Fitting a minibinder to a bacterial DUF433 protein

A phenylalanine on one of the target's helices was the most distinctive residue of this site, an aromatic ring among aliphatic and charged side chains. The target was a bacterial DUF433 domain-containing protein, possibly represented here by a single domain, and the binder was a helical minibinder of 92 residues. Every complex described was a computed model, and every outcome was a prediction drawn from such models, not a measurement.

Target sequence: MKKYIISDPNILGGTPIIAGTRIPAKRILYLFRDGYTIEAIHEDYPQLSVEVIDKVIDEIIQNLEACRA

Starting binder sequence: QSLIELFRNLVRIFRIQLLLAKQEGKDVGKNFDINPGPFFKRMEAIEKKLKSKKLKKKVRKVIDEAKKEKKGTAEIFLKAIEKVREIVKEAQ

Co-folded model of the target and the binder:
């Protein structure tokens, strides 16, 4: 399975980011939660394709489901 | 964006708000507050995408009934999502 969200201690102190970027995954989460469409997020982050943003949202949801502590 | 994708994203926003509330330790089964703005925005996009005026009116009724509730609980929005699901199915 491809992972679109990574944590690297050398990037933003290990903050979860979108692979190949310095964009925090929480940035995409909060935009989408607040009602931004995937297309609107792409307009704000042109380096992220609509397809990548869609997969990032799925991975965010999966990560939230796994976090039970 | 297709009607099915619009509905999928409505469900995703609900799922995200539910999961974030559980992470914060809130009681998601009762008077847990859902931020209603993004839900209404997505339901209005579905209303706009529908071609049938009859189905548009059905979605508008779902939106208006959910807005009448004094508290935006997860139960109210889950019921609204299920009604919109049936409307989207009928449009297919």
């Amino acid at each position: 399975m491809k992972k679109y969200i990574i944590s690297d201690p050398n990037i933003l102190g290990g903050t979860p980011i979108i692979a190949g970027t310095r964009i925090p995954a929480k940035r995409i989460l909060y935009l989408f939660r607040d009602g931004y469409t995937i297309e609107a997020i792409h307009e704000d982050y042109p380096q992220l394709s609509v397809e990548v943003i869609d997969k990032v949202i799925d991975e965010i949801i999966q990560n939230l489901e796994a976090c039970r502590a | 964006q297709s009607l099915i994708e619009l509905f999928r994203n409505l469900v995703r926003i609900f799922r995200i708000q539910l999961l974030l509330a559980k992470q914060e330790g809130k009681d998601v089964g009762k008077n847990f507050d859902i931020n209603p703005g993004p839900f209404f925005k997505r339901m209005e996009a579905i209303e706009k995408k529908l071609k049938s005026k009859k189905l548009k009116k059905k979605v508008r009724k779902v939106i208006d009934e959910a807005k009448k509730e004094k508290k935006g609980t997860a139960e109210i929005f889950l019921k609204a999502i299920e009604k919109v699901r049936e409307i989207v199915k009928e449009a297919q």

The binder's first helix supplied most of the starting interface. Its Arg8 and Arg12 formed salt bridges with target Asp54 and Asp58. Arg12 also lay against target Phe32, Ile57 and Ile61 and hydrogen-bonded to the backbone of Asp54. Binder Asn9, Ile13 and Ile16 gathered around the same phenylalanine, while farther along Arg15 paired with target Glu65, and Leu19 and Leu20 rested on target Leu64. From the second helix, binder Pro38 and Arg42 reached the target stretch from Phe32 to Tyr36. A script chose the mutations, and each trial was built on and compared with the best design so far, the incumbent.

Trial 1 made Ile13→Leu and Lys22→Glu, and the pair was favored by the calculation. Binder residue 13 moved its packing from target Phe32 to Arg33. Lys22 had held no steady contact, whereas Glu22 formed a salt bridge with target Arg68. Replacing a positive charge with a negative one near an arginine was a plausible source of the gain, although neither mutation was tested alone. Both were carried forward in the new incumbent.

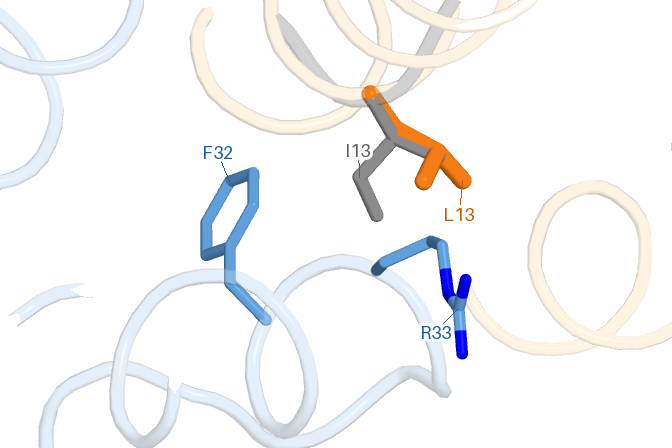
Binder Ile13→Leu beside target Phe32 and Arg33, with the old side chain in gray, the new one in orange and the target's residues in blue. Throughout, dashed lines are the polar contacts of just the one model drawn; the text counts only contacts that most of the models share.

Trial 2, Arg8→Glu with Leu20→Ala, came out behind in the prediction. Glu8 lost the salt bridges to target Asp54 and Asp58, whose negative charge it now shared. Ala20, with only a methyl group, scarcely reached target Leu64, where the leucine had packed. Either loss could have accounted for the result, and new contacts with target Phe32 and Arg33 evidently did not compensate.

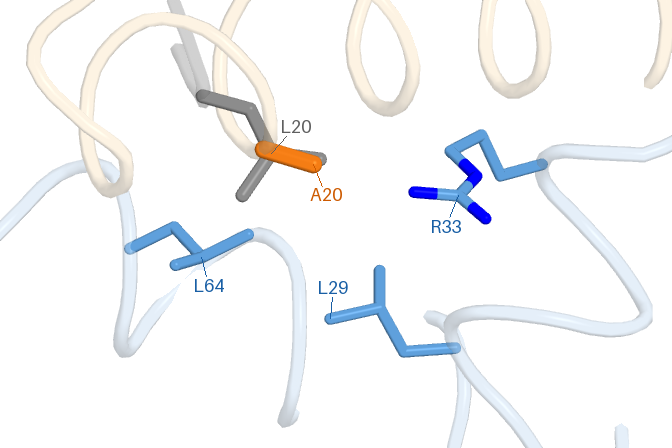
Binder Leu20→Ala with target Leu29, Arg33 and Leu64.

Trial 3 combined Gln23→Ile and Pro38→Glu, and the predicted effect was negative. Gln23 had only grazed target Leu64, while Ile23 packed against both Leu64 and Cys67. On the binder's second helix, Glu38 lay against target Asp34 as the proline had. Bringing two carboxylates together may have cost more than the added hydrophobic contact returned, and the incumbent stayed.

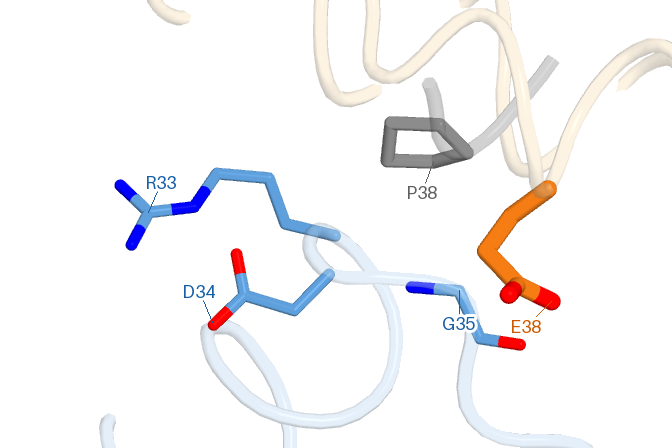
Binder Pro38→Glu near target Arg33, Asp34 and Gly35.

In trial 4, Arg12→Ser and Glu22→Ala gave a large predicted loss. Ser12 still touched target Phe32 but gave up Ile57, Ile61 and the polar bonds to Asp54 and Asp58. Ala22 could not pair with target Arg68. An arginine can pack with its long stem while its tip binds carboxylates, and serine was probably too short to stand in for it.

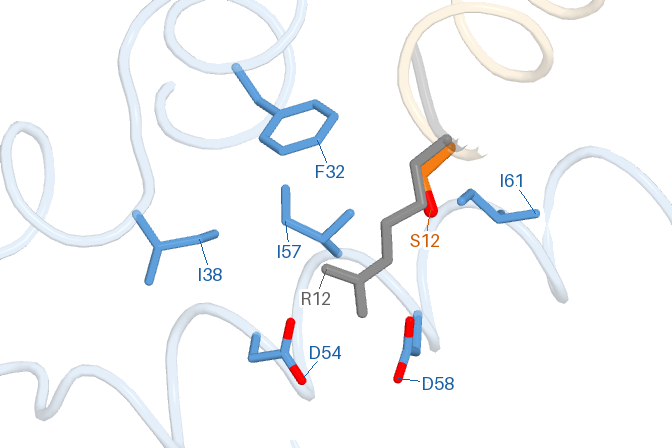
Binder Arg12→Ser among target Phe32, Asp54, Ile57, Asp58 and Ile61.

Trial 5 introduced Leu19→Lys and Leu20→Phe and scored far below the incumbent. Lys19 kept the leucine's contacts with target Leu64 and Glu65 but not Arg68, and the salt bridge from binder Glu22 to that arginine disappeared. Phe20 extended beyond target Leu64 to Leu29 and Tyr30. A positive charge near Arg68, a bulky ring or both may have unsettled this end of the interface, despite the ring's wider reach.

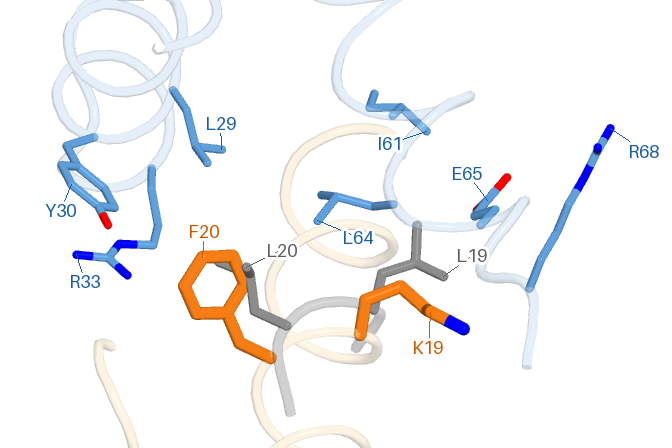
Binder Leu19→Lys and Leu20→Phe with target Leu29, Tyr30, Leu64, Glu65 and Arg68.

Trial 6 paired Leu13→Lys with Glu22→Pro and was strongly disfavored by the calculation. Lys13 exchanged packing against target Arg33 for a hydrogen bond to its backbone, and Pro22 lost the salt bridge with target Arg68. Proline also lacks the amide hydrogen that helical bonding requires, so it may have disturbed the binder's first helix.

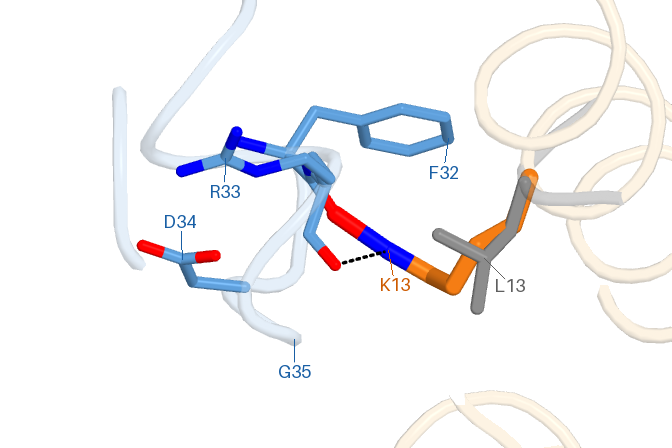
Binder Leu13→Lys beside target Phe32, Arg33, Asp34 and Gly35.

Trial 7 made Ile16→Val and Phe39→Leu, which came out ahead in the prediction. Though smaller, Val16 kept the contacts with target Leu29, Phe32 and Ile61 and added Arg33. Nearby, binder Leu13 gained target Phe32 and Leu20 gained target Arg33, while binder Asn9 and Arg42 left the phenylalanine. Residue 39, on the binder's second helix, had no steady target contact in either form. The smaller side chains may have let the helices settle differently, but the credit could not be divided. This design became the incumbent.

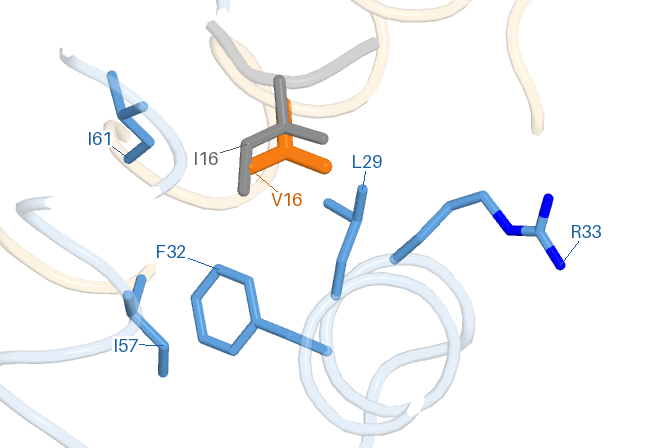
Binder Ile16→Val among target Leu29, Phe32, Arg33, Ile57 and Ile61.

Trial 8, Gln23→Leu with Lys57→Ala, left the prediction about level. Leu23 rested on target Cys67, where the glutamine had merely brushed Leu64. Binder residue 57, on the third helix, made no lasting contact before or after. The new hydrophobic contact at the rim seemed to add little, and neither mutation was kept.

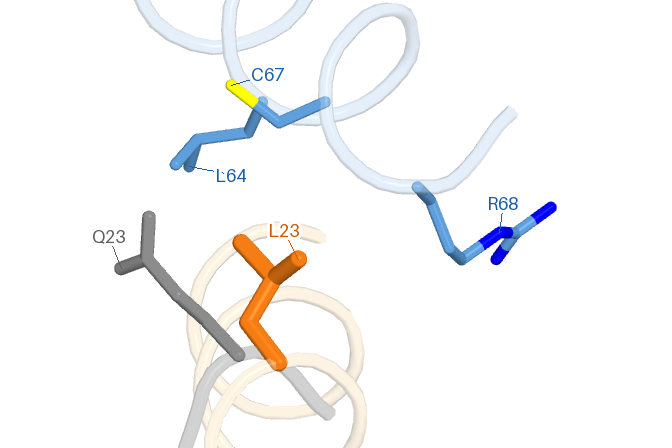
Binder Gln23→Leu with target Leu64, Cys67 and Arg68.

Trial 9 tested Leu19→Gln and Arg42→Glu, and the predicted effect was strongly negative. In the incumbent, Leu19 lay against target Leu64, Glu65 and Arg68, and Arg42 hydrogen-bonded to the backbone of target Tyr36. The variant could not be placed reliably on the target, so it offered no contacts to interpret. Making a packing residue polar and reversing the charge of a hydrogen-bond donor were both possible causes.

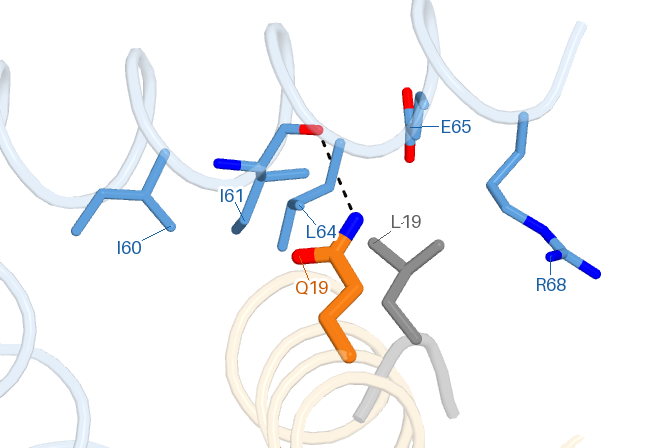
Binder Leu19→Gln with target Ile61, Leu64, Glu65 and Arg68.

In trial 10, Gln23→Leu and Lys41→Arg scored about the same as the incumbent. Leu23 again reached target Cys67, and Arg41 made glancing contact with target Asp34, where the lysine had held none. As in trial 8, extra contact at the edge of the site brought no clear predicted benefit, and the incumbent was retained.

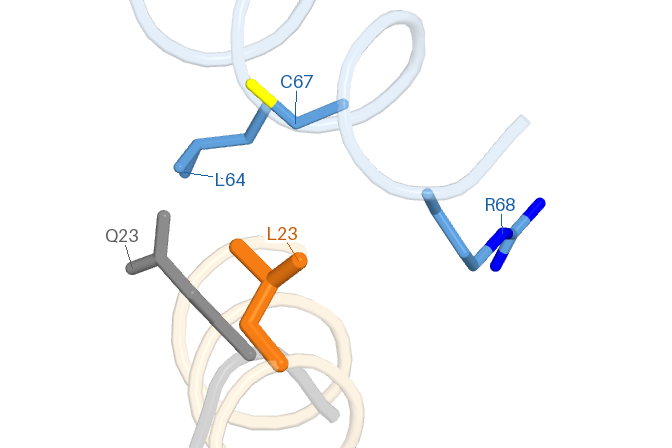
Binder Gln23→Leu beside target Leu64, Cys67 and Arg68.

Trial 11 made Arg12→Ile and Gln23→Asn and came out far behind in the prediction. No trustworthy arrangement of the complex emerged. Isoleucine could in principle have packed near target Phe32, Ile57 and Ile61, but it had no charge for Asp54 and Asp58. Since binder Gln23 had hardly engaged the target, the loss of the arginine was the likelier cause.

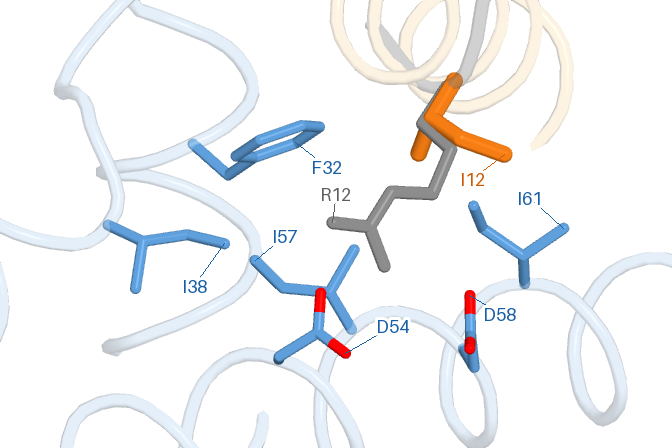
Binder Arg12→Ile, laid onto the earlier design's pose, with target Phe32, Asp54, Ile57, Asp58 and Ile61.

Trial 12 introduced Arg12→His and Glu22→His, for a large predicted loss. The binder's position was again uncertain. Histidine is shorter than arginine and mostly uncharged at neutral pH, so it was unlikely to replace either the cation facing target Asp54 and Asp58 or the anion facing target Arg68.

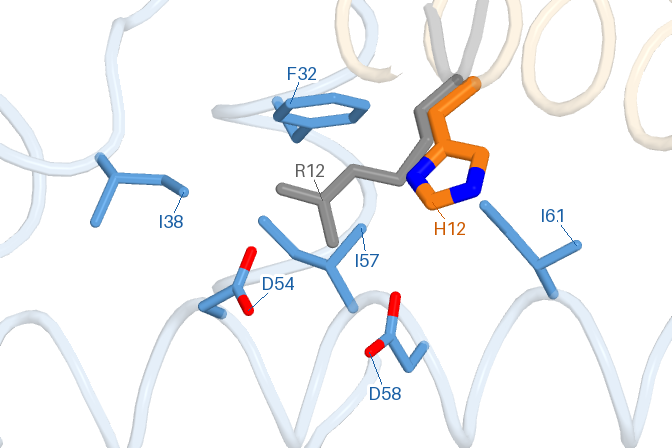
Binder Arg12→His with target Phe32, Asp54, Ile57, Asp58 and Ile61.

In trial 13, Arg15→Tyr and Leu20→Phe were heavily disfavored by the calculation. Tyr15 replaced the salt bridge to target Glu65 with a hydrogen bond, packed against Ile61 and Glu65, and removed a positive charge close to Arg68. Phe20 gained target Tyr30 but left Leu64, and binder Val16 lost target Leu29. Together with trial 5, this suggested that a ring fitted poorly at position 20, although a second mutation accompanied it each time.

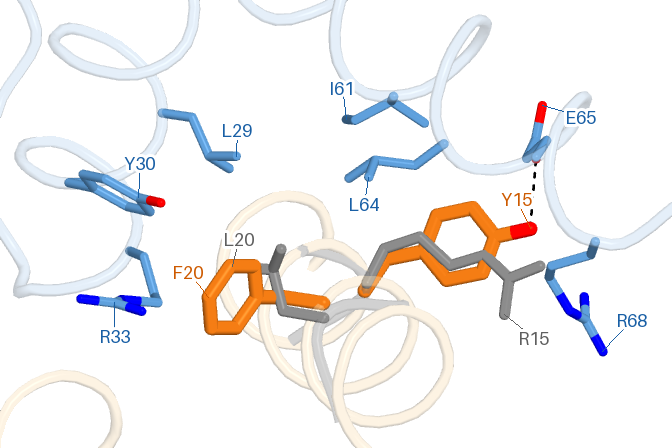
Binder Arg15→Tyr and Leu20→Phe with target Leu29, Tyr30, Ile61, Leu64 and Glu65.

Trial 14, Val16→Met with Glu22→Gln, scored below the incumbent. Met16 retained target Leu29, Phe32 and Arg33 but lost Ile61. Gln22 stayed against target Arg68, with a backbone hydrogen bond in place of the salt bridge, and binder Leu19 slipped off that arginine. The neutral amide may have been a weaker partner, and the long, flexible methionine a poorer fit than compact valine.

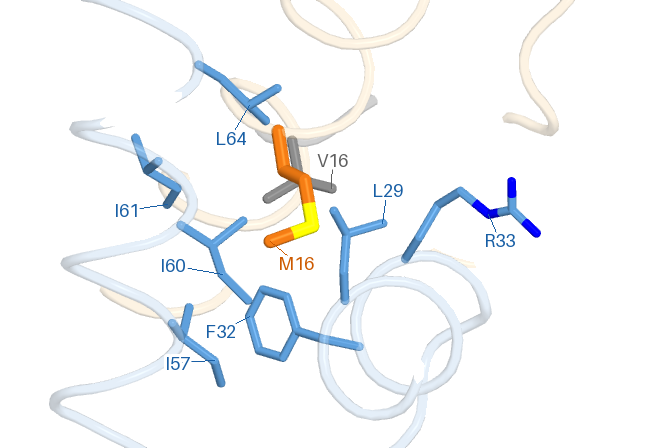
Binder Val16→Met among target Leu29, Phe32, Arg33 and Ile61.

Trial 15 combined Arg12→Tyr and Arg15→Lys, and the predicted effect was sharply negative. Tyr12 lay against target Phe32, Asp58 and Ile61 and hydrogen-bonded to Asp58, but the arginine's salt bridges were gone, and binder Arg8 also lost its bridge to Asp58. Lys15 still paired with target Glu65. That pointed toward position 12, where packing and a neutral hydrogen bond apparently did not replace what arginine had provided.

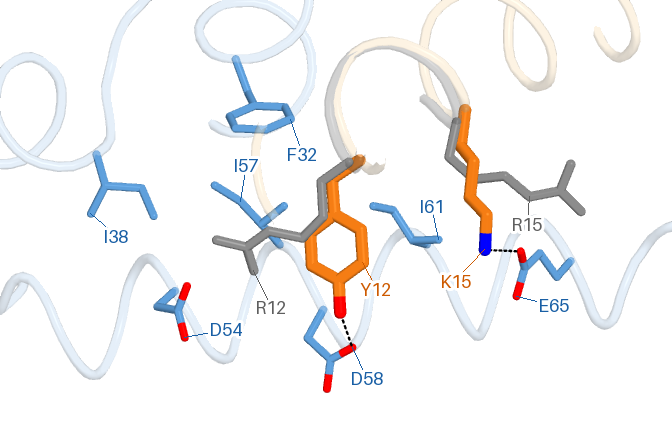
Binder Arg12→Tyr and Arg15→Lys with target Phe32, Asp54, Asp58, Ile61 and Glu65.

Trial 16 made Leu19→Tyr and Glu22→Asp, which fell far behind in the prediction. Tyr19 kept target Leu64 but traded Glu65 and Arg68 for Leu29 and Ile60, and binder Leu20 lost its own contact with Leu64. Asp22 preserved the negative charge yet no longer engaged target Arg68. Aspartate, one methylene shorter, may have lacked the reach, or the tyrosine may have shifted this part of the interface.

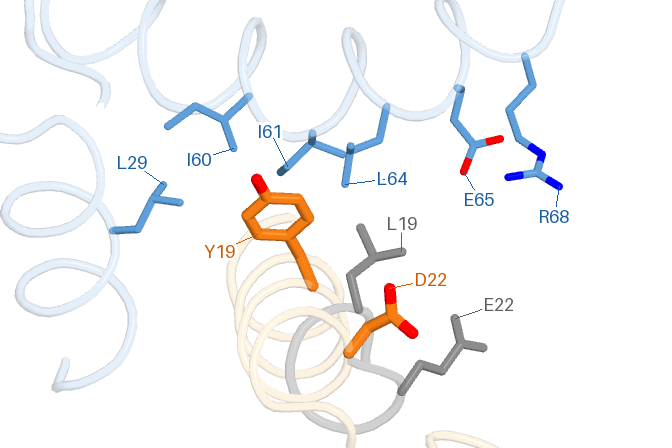
Binder Leu19→Tyr and Glu22→Asp with target Leu29, Ile60, Leu64, Glu65 and Arg68.

In trial 17, Arg8→Tyr and Arg12→Ile scored far below the incumbent. The model gave no dependable placement for the binder. Both arginines had paired with target Asp54 and Asp58, so the neutral replacements presumably left that acidic patch without a countercharge.

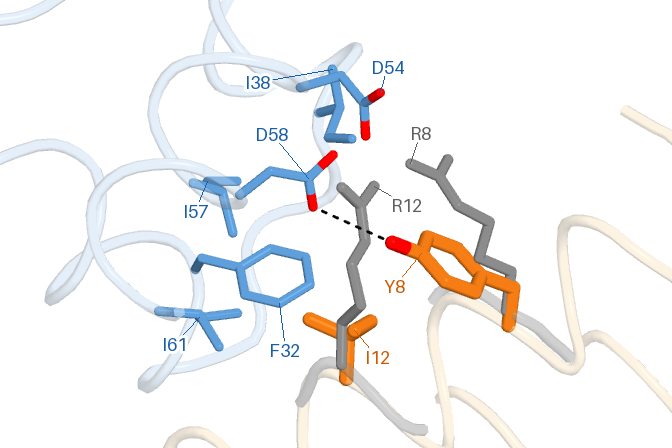
Binder Arg8→Tyr and Arg12→Ile with target Phe32, Asp54, Ile57, Asp58 and Ile61.

Trial 18 tested Arg15→Lys and Arg42→Ser, and the result was a predicted loss. Lys15 only skimmed target Glu65, and Ser42 lost the hydrogen bond to the backbone of target Tyr36. Lysine had kept the Glu65 salt bridge in trial 15, so it was capable of that pairing, though perhaps less reliably than arginine. The short serine could equally have been responsible.

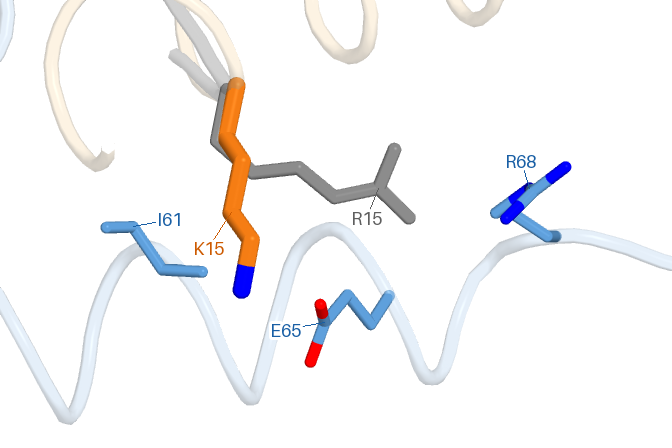
Binder Arg15→Lys near target Ile61, Glu65 and Arg68.

Trial 19 introduced Arg12→Lys and Arg15→Gly, and the calculation strongly disfavored them. The binding geometry was too uncertain for contacts to be assigned. Lysine kept the charge facing target Asp54 and Asp58 but lacked the broad, hydrogen-bonding guanidinium group. Glycine removed the partner of target Glu65 and tends to destabilize helices, so the trial did not show whether lysine alone would have been tolerated.

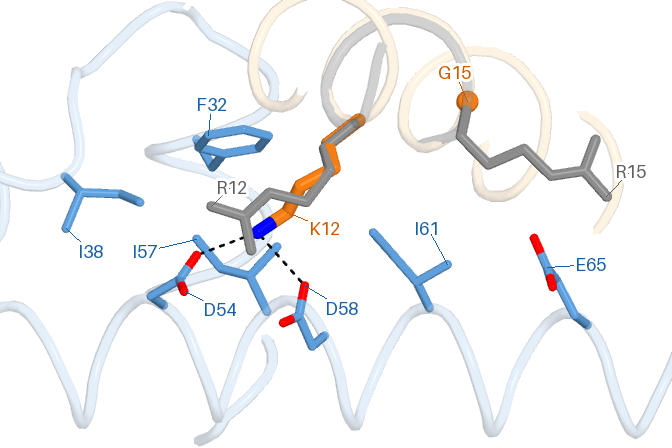
Binder Arg12→Lys and Arg15→Gly with target Phe32, Asp54, Asp58, Ile61 and Glu65.

The best design overall was the one from trial 7, which carried Ile13→Leu, Ile16→Val, Lys22→Glu and Phe39→Leu. It came out far ahead of the starting design in the prediction, and its interface was modeled with confidence.

Final binder sequence: QSLIELFRNLVRLFRVQLLLAEQEGKDVGKNFDINPGPLFKRMEAIEKKLKSKKLKKKVRKVIDEAKKEKKGTAEIFLKAIEKVREIVKEAQ

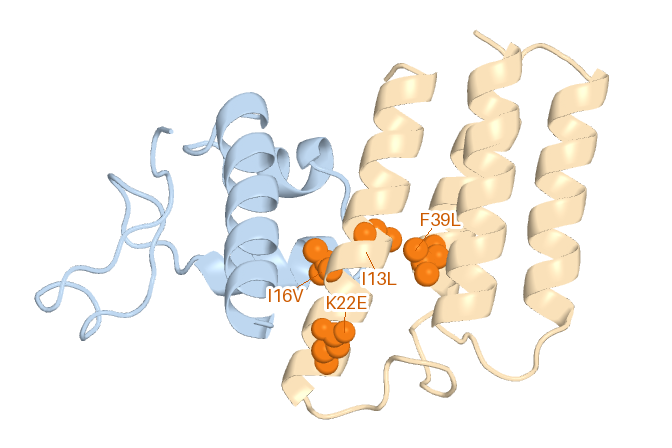
The whole final complex, with the target in pale blue, the binder in pale orange and the side chains that differ from the start as orange spheres.

For this target, the predictions favored a helix with a hydrophobic middle and complementary charges on either side. Binder Arg8 and Arg12 met target Asp54 and Asp58, with Arg12 also packing against Phe32, Ile57 and Ile61. Every variant that replaced Arg12 suffered a large predicted loss, though always alongside another mutation. Farther along, the favored design set Arg15 against target Glu65 and Glu22 against target Arg68. Its aliphatic Leu13, Val16, Leu19 and Leu20 covered the target surface formed by Leu29, Phe32, Arg33, Ile61 and Leu64. On the second helix, binder Pro38 rested on target Asp34 and Gly35, and Arg42 bonded to the backbone of target Tyr36.

The predictions disfavored designs that removed or reversed those charges, shortened Glu22, placed an acid beside target Asp34, or put proline or glycine into the first helix. They also went against designs with polar residues at binder positions 13 or 19, aromatic rings at 19 or 20, methionine at 16 or alanine at 20, while added hydrophobic contact from position 23 brought no evident gain. Because the mutations came in pairs, each preference remained an inference, but together they favored compact aliphatic side chains at the center and long, charge-matched ones on the flanks.